Designing a nanobody against an archaeal Hsp20 protein

The surface this nanobody covers is a stretch of beta strands and adjoining loops, where hydrophobic side chains lie among polar and charged ones. It belongs to an Hsp20 family protein from a Candidatus Bathyarchaeota archaeon.

Target sequence: MKEPEPLIDIFQNGDNIMVVAELKGFRKENIKARVEKRRLVLSANAHGRSYHKILSLPKAVVPESMRMAYKNGVVEIILKKAIEAKAIKELAG

Starting nanobody: EVQLVESGGGLVQAGESLRLSCAASGSISSSYLVGWYRQPPGKQREGVAAIFSSGDEFYAESVKGRFAISKANAKNTVYLQMNSLRPEDTAVYYCKVNDYYGSYWGQGTQVTVSS

Structure prediction before any mutation:
């Protein structure tokens, strides 16, 4: 019997990227996520089971903005999109 | 436990619209995630749109600007409005709810978009 591939999805809106991953069989403290430029590294370890995945993000993100929740076998990760440095014209001010 | 039943799928021409509904047998007002997923022929299931407990709506890049997700908690129903449909949108569409009690999937409804 082979294990099914985890369902992993990347969503976004104007300000944020949301990653949803189905990772049954782990506890929150066994799940780690970190950002490297435009890549999200998601890993999980438990007795006899390990998971490791590198995900390409559609936009650069602010690594410090990452928030993670794990409920009923589903990991939810929110990351704020990084704003490109742009001149904001304040000629009136 | 919550049972989810999708409806509204069908055969349409490219450029047309469809509205999918997902009726839940129980309350979804406490849900953390409600969303629509799809499985194209011969491909893995992929996320299409989701609403989080904050009320924020999120979309896959391929459907942004064309699809709109909504929910009516009083009716225990989730909707997906699909506009400007393309042949690439052909898939079985699934409703999903993940709440404090569990993660639930519907049976799916077929959407076929012909050119």
């Amino acid at each position: 019997m082979k294990e099914p591939e985890p369902l992993i999805d990347i969503f976004q809106n104007g300000d944020n990227i949301m990653v949803v991953a189905e990772l049954k069989g782990f506890r929150k403290e066994n799940i780690k996520a970190r950002v490297e430029k435009r890549r999200l590294v998601l890993s999980a370890n438990a007795h006899g089971r390990s998971y490791h995945k590198i995900l390409s993000l559609p936009k650069a993100v602010v690594p410090e903005s990452m928030r993670m929740a794990y409920k009923n076998g589903v990991v939810e990760i929110i990351l704020k999109k990084a704003i490109e440095a742009k001149a904001i014209k304040e000629l009136a001010g | 436990e919550v049972q989810l039943v999708e409806s509204g799928g069908g055969l349409v021409q490219a450029g047309e619209s469809l509205r999918l509904s997902c009726a839940a047998s129980g309350s979804i007002s406490s849900s953390y995630l409600v969303g629509w997923y799809r499985q194209p022929p011969g491909k893995q299931r992929e996320g299409v749109a989701a609403i989080f407990s904050s009320g924020d709506e999120f979309y896959a890049e391929s459907v942004k600007g064309r699809f709109a997700i909504s929910k009516a908690n009083a009716k225990n129903t989730v909707y997906l409005q699909m506009n400007s449909l393309r042949p690439e949108d052909t898939a079985v569409y699934y409703c999903k709810v993940n709440d404090y009690y569990g993660s639930y999937w519907g049976q799916g409804t077929q959407v076929t978009v012909s050119s």

All structures and binding changes here come from a computer model's assessment of each variant's interface, and none is measured. Residues are numbered sequentially along each chain, not by an antibody scheme. Every mutation is in the nanobody, whose binding loops are CDR1, CDR2 and CDR3. Each variant is made from, and compared with, the best design so far, called the baseline. The first baseline is the starting nanobody, which cannot be placed reliably on the target.

1. What does leucine in place of Gly102 do in CDR3, where no contacts can yet be assigned? Prediction: The variant underperforms in silico. Its position on the target is also uncertain, so there are no contacts to explain the result.

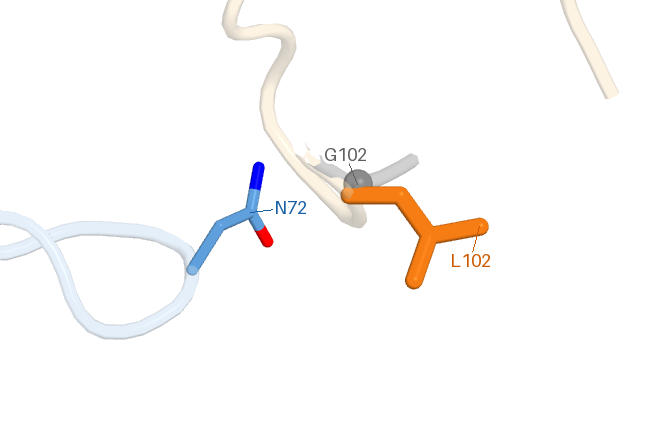
Leucine in place of Gly102 near target Asn72, with the old side chain gray, the new one orange and target residues blue. The close-ups each come from a single predicted structure, whose polar contacts are dashed; the text follows the consensus of the predictions, so the two can differ.

2. What about histidine in place of Tyr32 in CDR1 together with proline in place of Gly102, both at positions without known partners? Prediction: Computed binding is about the same, and the baseline stays. His32 rests against target Glu76, while Pro102 makes no lasting contact. Their separate effects are unknown.

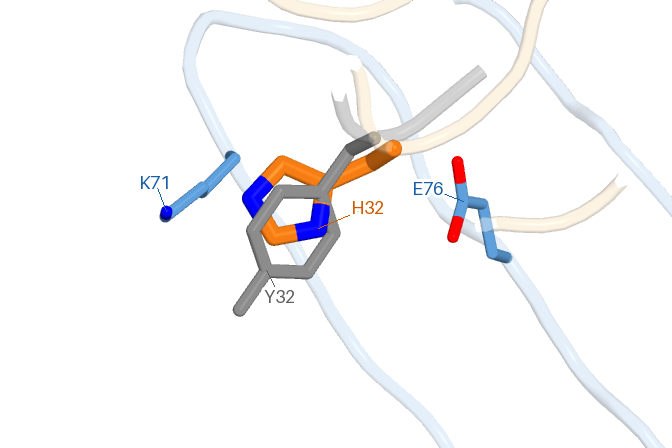
Histidine in place of Tyr32, with target Lys71 and Glu76.

3. How does glutamate in place of Phe58 fare in CDR2, where the ring's contacts are still undefined? Prediction: The calculation disfavors it. Trading an aromatic ring for a negative charge leaves the nanobody without a dependable placement, so the structural cause is unclear.

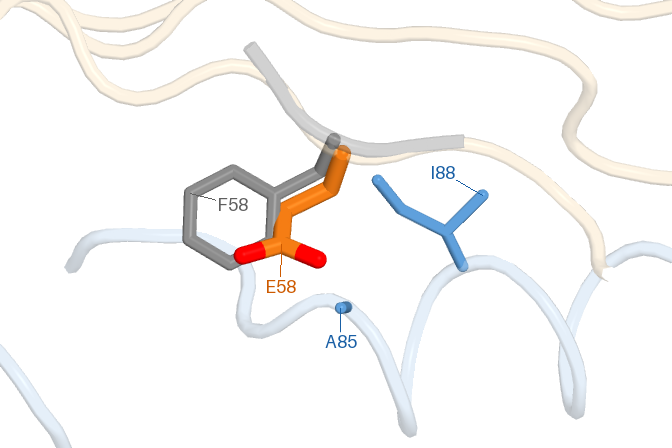
Glutamate in place of Phe58, with the old binder overlaid on the new pose and target Ala85 and Ile88 shown.

4. What happens at that same position with tyrosine in place of Phe58? Prediction: This variant outperforms the start by a wide margin in silico and becomes the baseline. A defined pose emerges, with Tyr58 lying against target Phe11, Gln12, Asn13, Asn16 and Met18. The ring plausibly suits the hydrophobic phenylalanine and methionine, and the hydroxyl may be comfortable among the amides. The contacts do not reveal why so small an addition matters so much.

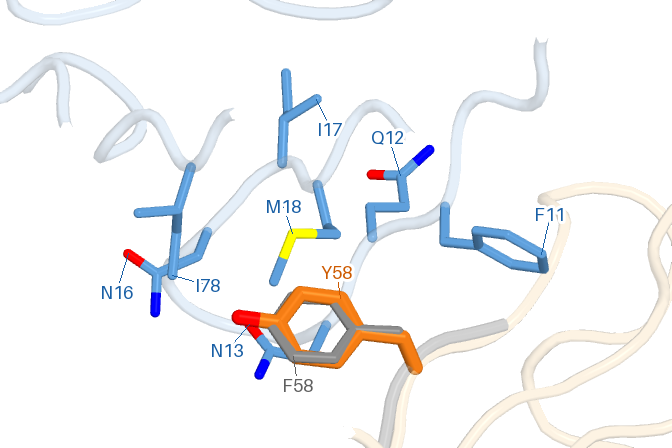
Tyrosine in place of Phe58, with target residues including Phe11, Gln12, Asn13, Asn16 and Met18.

5. In CDR3, Asn98 only grazes target Val74. What follows from glycine in place of Asn98? Prediction: Modelled binding is weaker. Gly98 has no consistent partner and the pose shifts. Binder Tyr32 moves from target Lys71 to Val74, and binder Asp99 loses its backbone hydrogen bond to target Asn72. Glycine's flexibility may unsettle a loop that asparagine helps to organize.

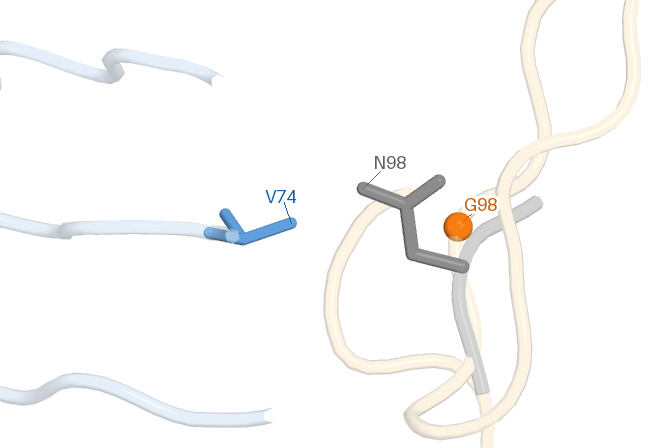
Glycine in place of Asn98, with target Val74.

6. Binder Gly102 now brushes target Asn72. How does alanine in place of Gly102 compare? Prediction: It is disfavored by the calculation. Ala102 lightly meets target Glu22 and Lys24, binder Ser103 hydrogen bonds to that glutamate, and binder Glu61 reaches target Gln12. These added contacts do not explain the decline, though the methyl group may alter the loop's preferred shape.

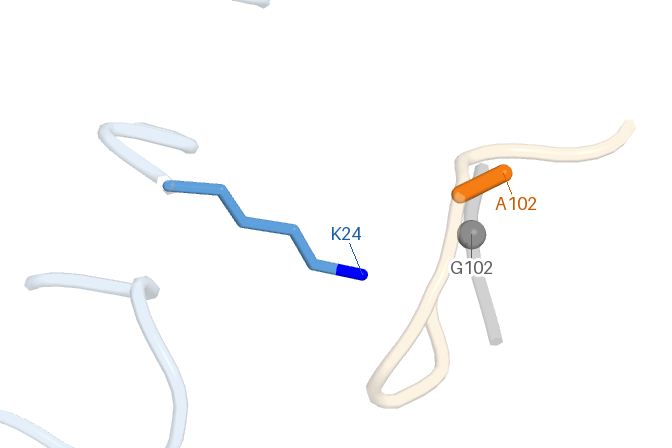
Alanine in place of Gly102 near target Lys24, with the old binder overlaid on the new pose.

7. What is the effect of methionine in place of Ser53, a CDR2 residue just within reach of target Lys71? Prediction: Predicted binding is far weaker. The nanobody no longer has a reliable placement. One possibility is that a long, nonpolar side chain cannot be accommodated where the small serine sits.

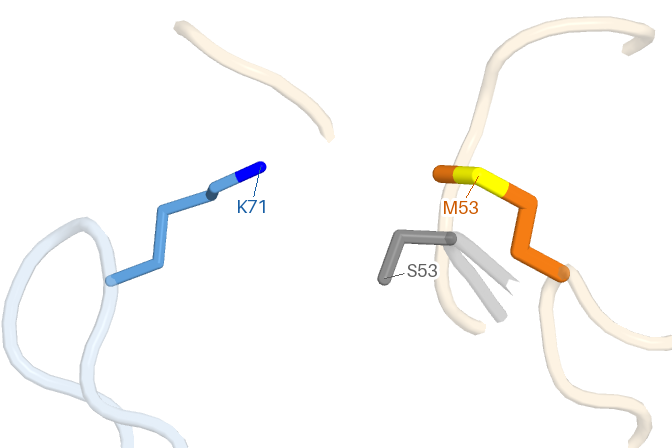
Methionine in place of Ser53, with target Lys71.

8. Binder Tyr32 lies against target Lys71. What does leucine in place of Tyr32 do? Prediction: The variant underperforms the baseline in silico. Leu32 still meets the same lysine, so the difference may lie in the fit, with a flat ring supporting the lysine's long side chain better than a branched group does.

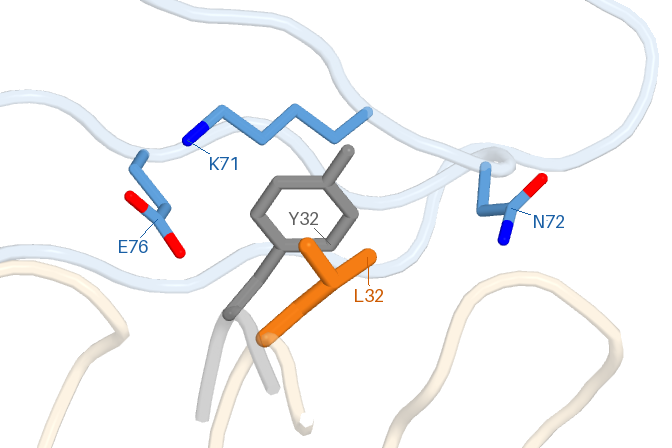
Leucine in place of Tyr32, with target Lys71, Asn72 and Glu76.

9. In CDR2, Phe52 contacts target Phe11, Met18, Val20 and Glu76. What comes of glutamine in place of Phe52? Prediction: The calculation favors it, and it is carried forward. Gln52 only skims target Met18, Glu76 and Ile78, while binder Leu33 now settles against that methionine. Removing the bulky ring may let the leucine approach, and an amide is probably a better neighbor for the target's glutamate.

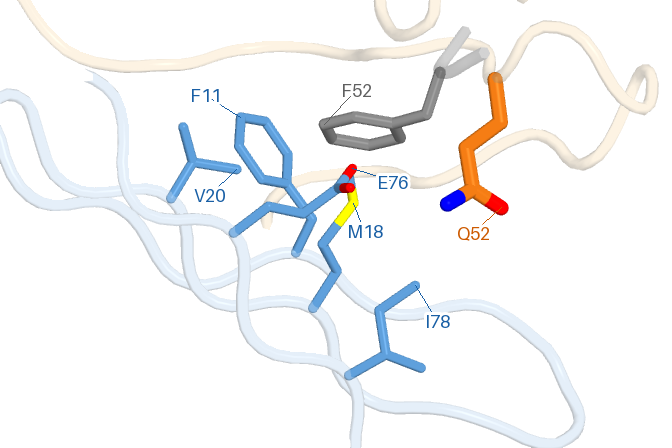
Glutamine in place of Phe52, with target Phe11, Met18, Val20, Glu76 and Ile78.

10. Binder Tyr58 covers the patch around target Phe11 and Met18, and Lys96 in CDR3 forms a salt bridge with target Glu22. What results from phenylalanine in place of Tyr58 plus aspartate in place of Lys96? Prediction: Predicted binding is stronger, and both mutations enter the baseline. Phe58 keeps the same partners, while Asp96 makes no sustained target contact. Binder Gln52 now fits against target Glu76 and Ile78 and hydrogen bonds to the glutamate. This may outweigh losing the salt bridge, the hydrogen bonds from binder Tyr32 to target Lys71 and binder Tyr100 to target Asn72, and the contact of binder Trp105 with target Leu7. Neither mutation can be credited alone.

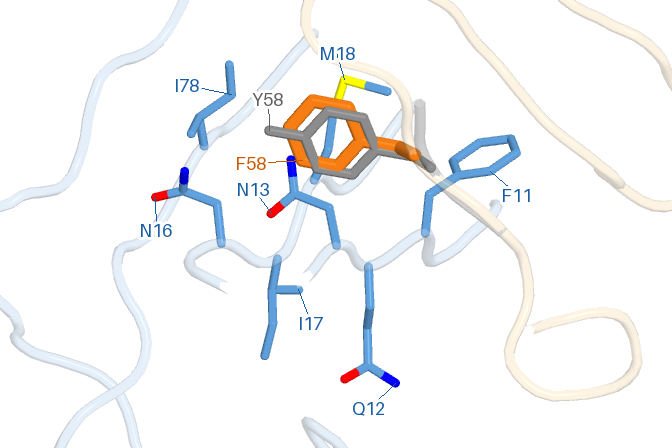
Phenylalanine in place of Tyr58, with target residues including Phe11, Gln12, Asn13, Asn16 and Met18.

11. The backbone of Asp99 in CDR3 hydrogen bonds to target Asn72. How does leucine in place of Asp99 fare? Prediction: It is strongly disfavored by the calculation. Leu99 lacks that bond and merely grazes target Val74. Binder Tyr37 and Ala50 leave target Phe11, binder Tyr32 displaces Gln52 in packing against target Glu76, and binder Lys64 nears the likewise positive target Lys81. The aspartate may support a loop shape that aligns the wider interface.

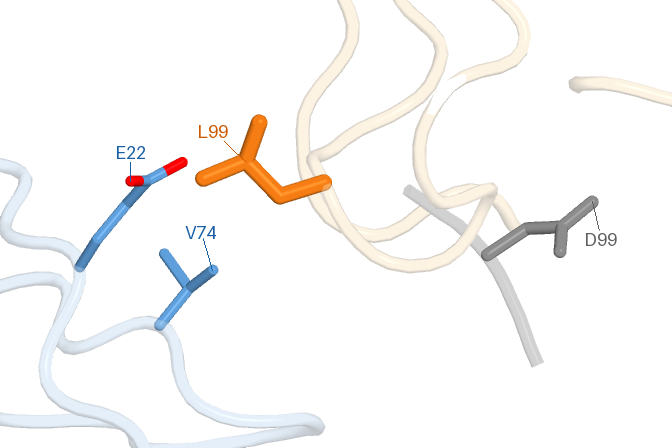
Leucine in place of Asp99 near target Glu22 and Val74, with the old binder overlaid on the new pose.

12. Binder Phe58 sits on the target's Phe11 patch, and binder Gly102 brushes target Asn72. What happens with alanine in place of Phe58 and serine in place of Gly102? Prediction: Computed binding is much weaker. No trustworthy pose remains. Loss of the ring's broad packing surface is a likely cause, although the serine may contribute.

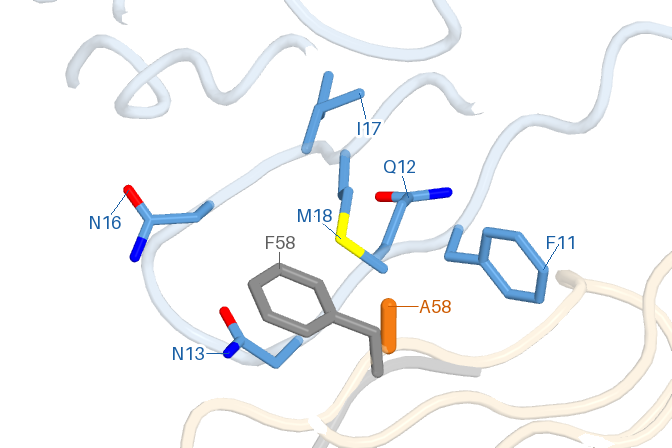
Alanine in place of Phe58, overlaid on the earlier pose, with target residues including Phe11, Asn13 and Met18.

13. Binder Tyr32 rests on target Lys71, while binder Asn98 now hydrogen bonds to that lysine's backbone and to target Asn72. What about serine in place of Tyr32 with glycine in place of Asn98? Prediction: The pair underperforms in silico. Neither new residue holds on to the target, and binder Tyr37, Gln44 and Gln52 lose their packing with target Phe11, Leu7 and Met18, respectively. Binder Lys64 again nears target Lys81. A new salt bridge from binder Arg45 to target Asp9 and a contact from binder Tyr101 to target Leu7 apparently cannot compensate.

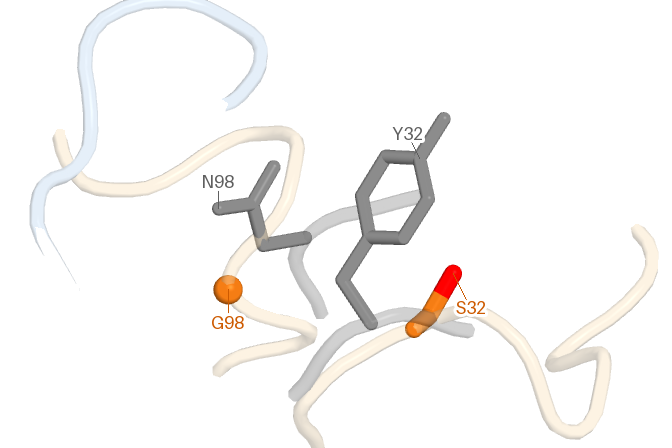
Glycine in place of Asn98 and serine in place of Tyr32, with the old binder overlaid on the new pose.

14. What does phenylalanine in place of Asn98 do, given the asparagine's hydrogen bonds to target Lys71 and Asn72? Prediction: Modelled binding is far weaker. Phe98 leans on target Val74, and the backbone of binder Tyr100 gains a bond to target Asn72, but the asparagine's bonds are gone. Hydrophobic bulk seems a poor substitute for a compact amide beside this target loop.

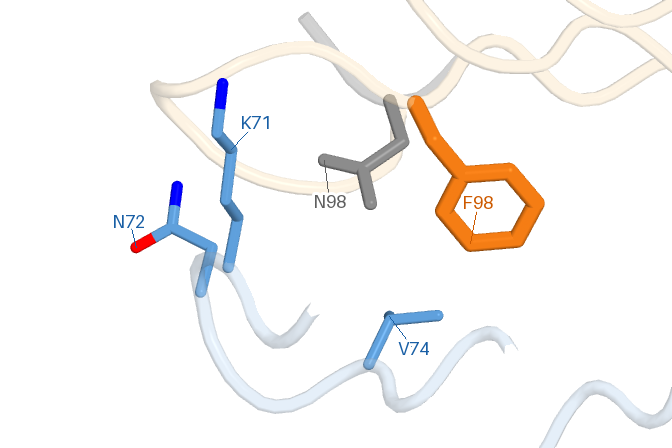
Phenylalanine in place of Asn98, with target Lys71, Asn72 and Val74.

15. How does the contact with target Lys71 respond to phenylalanine in place of Tyr32? Prediction: The variant performs about equally in silico, and the baseline keeps tyrosine. Phe32 lies against the same lysine. Taken with the earlier leucine result, this suggests that the ring matters more than its hydroxyl.

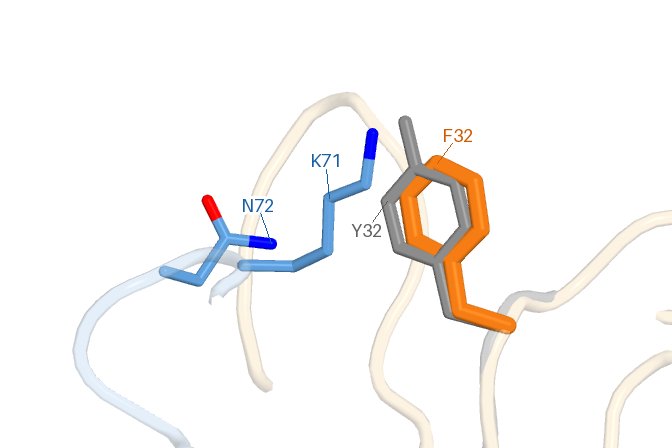
Phenylalanine in place of Tyr32, with target Lys71 and Asn72.

16. What follows from histidine in place of Phe58, the ring covering target Phe11, Met18 and the nearby amides? Prediction: The calculation disfavors it heavily. The nanobody's placement becomes uncertain. Histidine is aromatic but smaller and more polar, so the patch appears to need a larger, more hydrophobic ring.

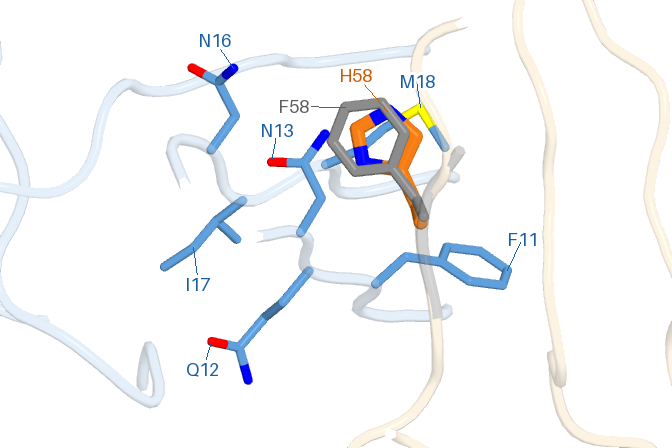
Histidine in place of Phe58, overlaid on the earlier pose, with target residues including Phe11, Asn16 and Met18.

17. In CDR3, Tyr100 has only marginal contact with target Asn72. What is the effect of serine in place of Tyr100? Prediction: Predicted binding is essentially unchanged, and the mutation is not kept. Ser100 has no persistent partner, and binder Gln52 loses its packing against target Glu76. The tyrosine side chain seems to contribute little.

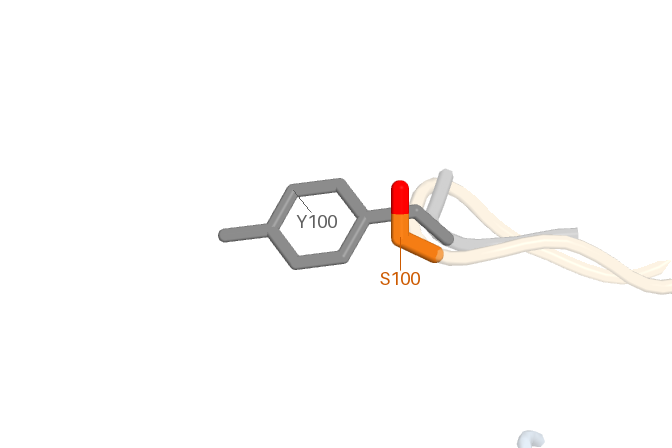
Serine in place of Tyr100, with no target residue close enough to be drawn.

18. With binder Phe58 on the target's Phe11 patch and binder Gly102 beside target Asn72, what comes of tyrosine in place of Phe58 and threonine in place of Gly102? Prediction: The variant underperforms greatly in silico. Both positions keep their partners. Binder Gln52 loses target Met18, while binder Tyr32 engages target Glu76 and the backbone of binder Tyr101 bonds to target Asn72. Because Tyr58 is favored in an earlier design, threonine is the more likely cause, but the two mutations are not separated here.

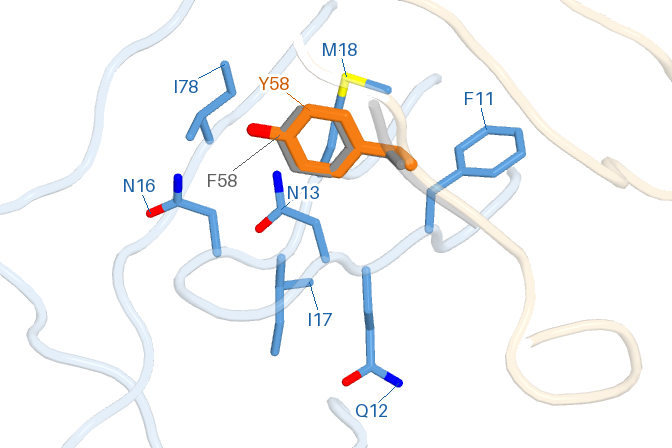
Tyrosine in place of Phe58, with target residues including Phe11, Gln12, Met18 and Ile78.

19. Next to Phe58 and its target patch, Tyr59 in CDR2 forms a backbone-to-backbone hydrogen bond with target Gln12. What happens with asparagine in place of both Phe58 and Tyr59? Prediction: Computed binding is far weaker. The model finds no convincing placement. Removing both rings probably sacrifices packing and may disturb the backbone pairing as well.

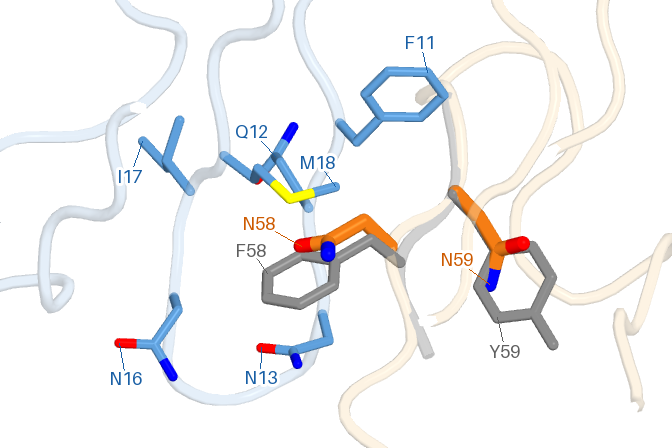
Asparagine in place of both Phe58 and Tyr59, overlaid on the earlier pose, with target residues including Phe11, Gln12 and Met18.

The best design overall is variant 10, which far outperforms the start in silico and has a confidently predicted interface. Because position 58 returns to phenylalanine, it differs from the start only by glutamine in place of Phe52 and aspartate in place of Lys96.

Final nanobody: EVQLVESGGGLVQAGESLRLSCAASGSISSSYLVGWYRQPPGKQREGVAAIQSSGDEFYAESVKGRFAISKANAKNTVYLQMNSLRPEDTAVYYCDVNDYYGSYWGQGTQVTVSS

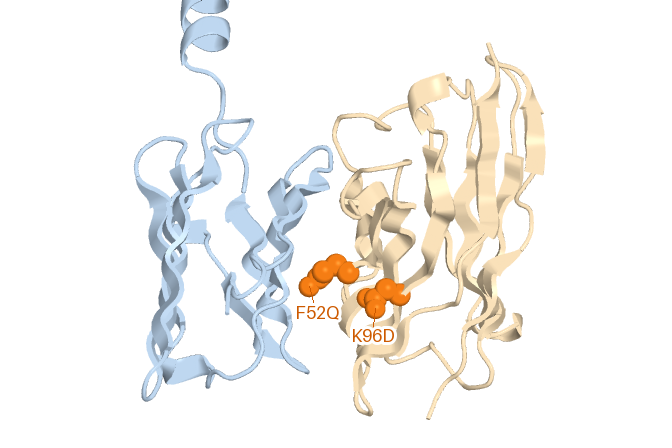
The final complex, with the target pale blue, the binder pale orange and the side chains that differ from the start as orange spheres.

Against this target, the predictions favor a large aromatic ring at binder position 58, covering target Phe11, Gln12, Asn13, Asn16 and Met18. Phenylalanine or tyrosine can serve, depending on the rest of the sequence, and the starting design shows that phenylalanine alone is not enough. Beside it, the backbone of binder Tyr59 pairs with target Gln12. Binder Leu33, Tyr37 and Ala50 extend the packing over target Phe11, Met18 and Val20, although these binder positions are not varied.

Around that hydrophobic center, the predictions favor glutamine at binder position 52 facing target Glu76, and an aromatic ring at position 32 against target Lys71. In CDR3 they favor keeping Asn98 and Asp99, which hydrogen bond to the target around Lys71 and Asn72. Binder Asp96 belongs to the best design, but its own contribution is unresolved.

The calculation disfavors small or polar replacements at binder position 58, bulky hydrophobic residues at 53, 98 and 99, and glycine at 98. No variant that replaces binder Gly102 improves on its baseline, so even a residue with little target contact may be worth keeping for the shape it allows.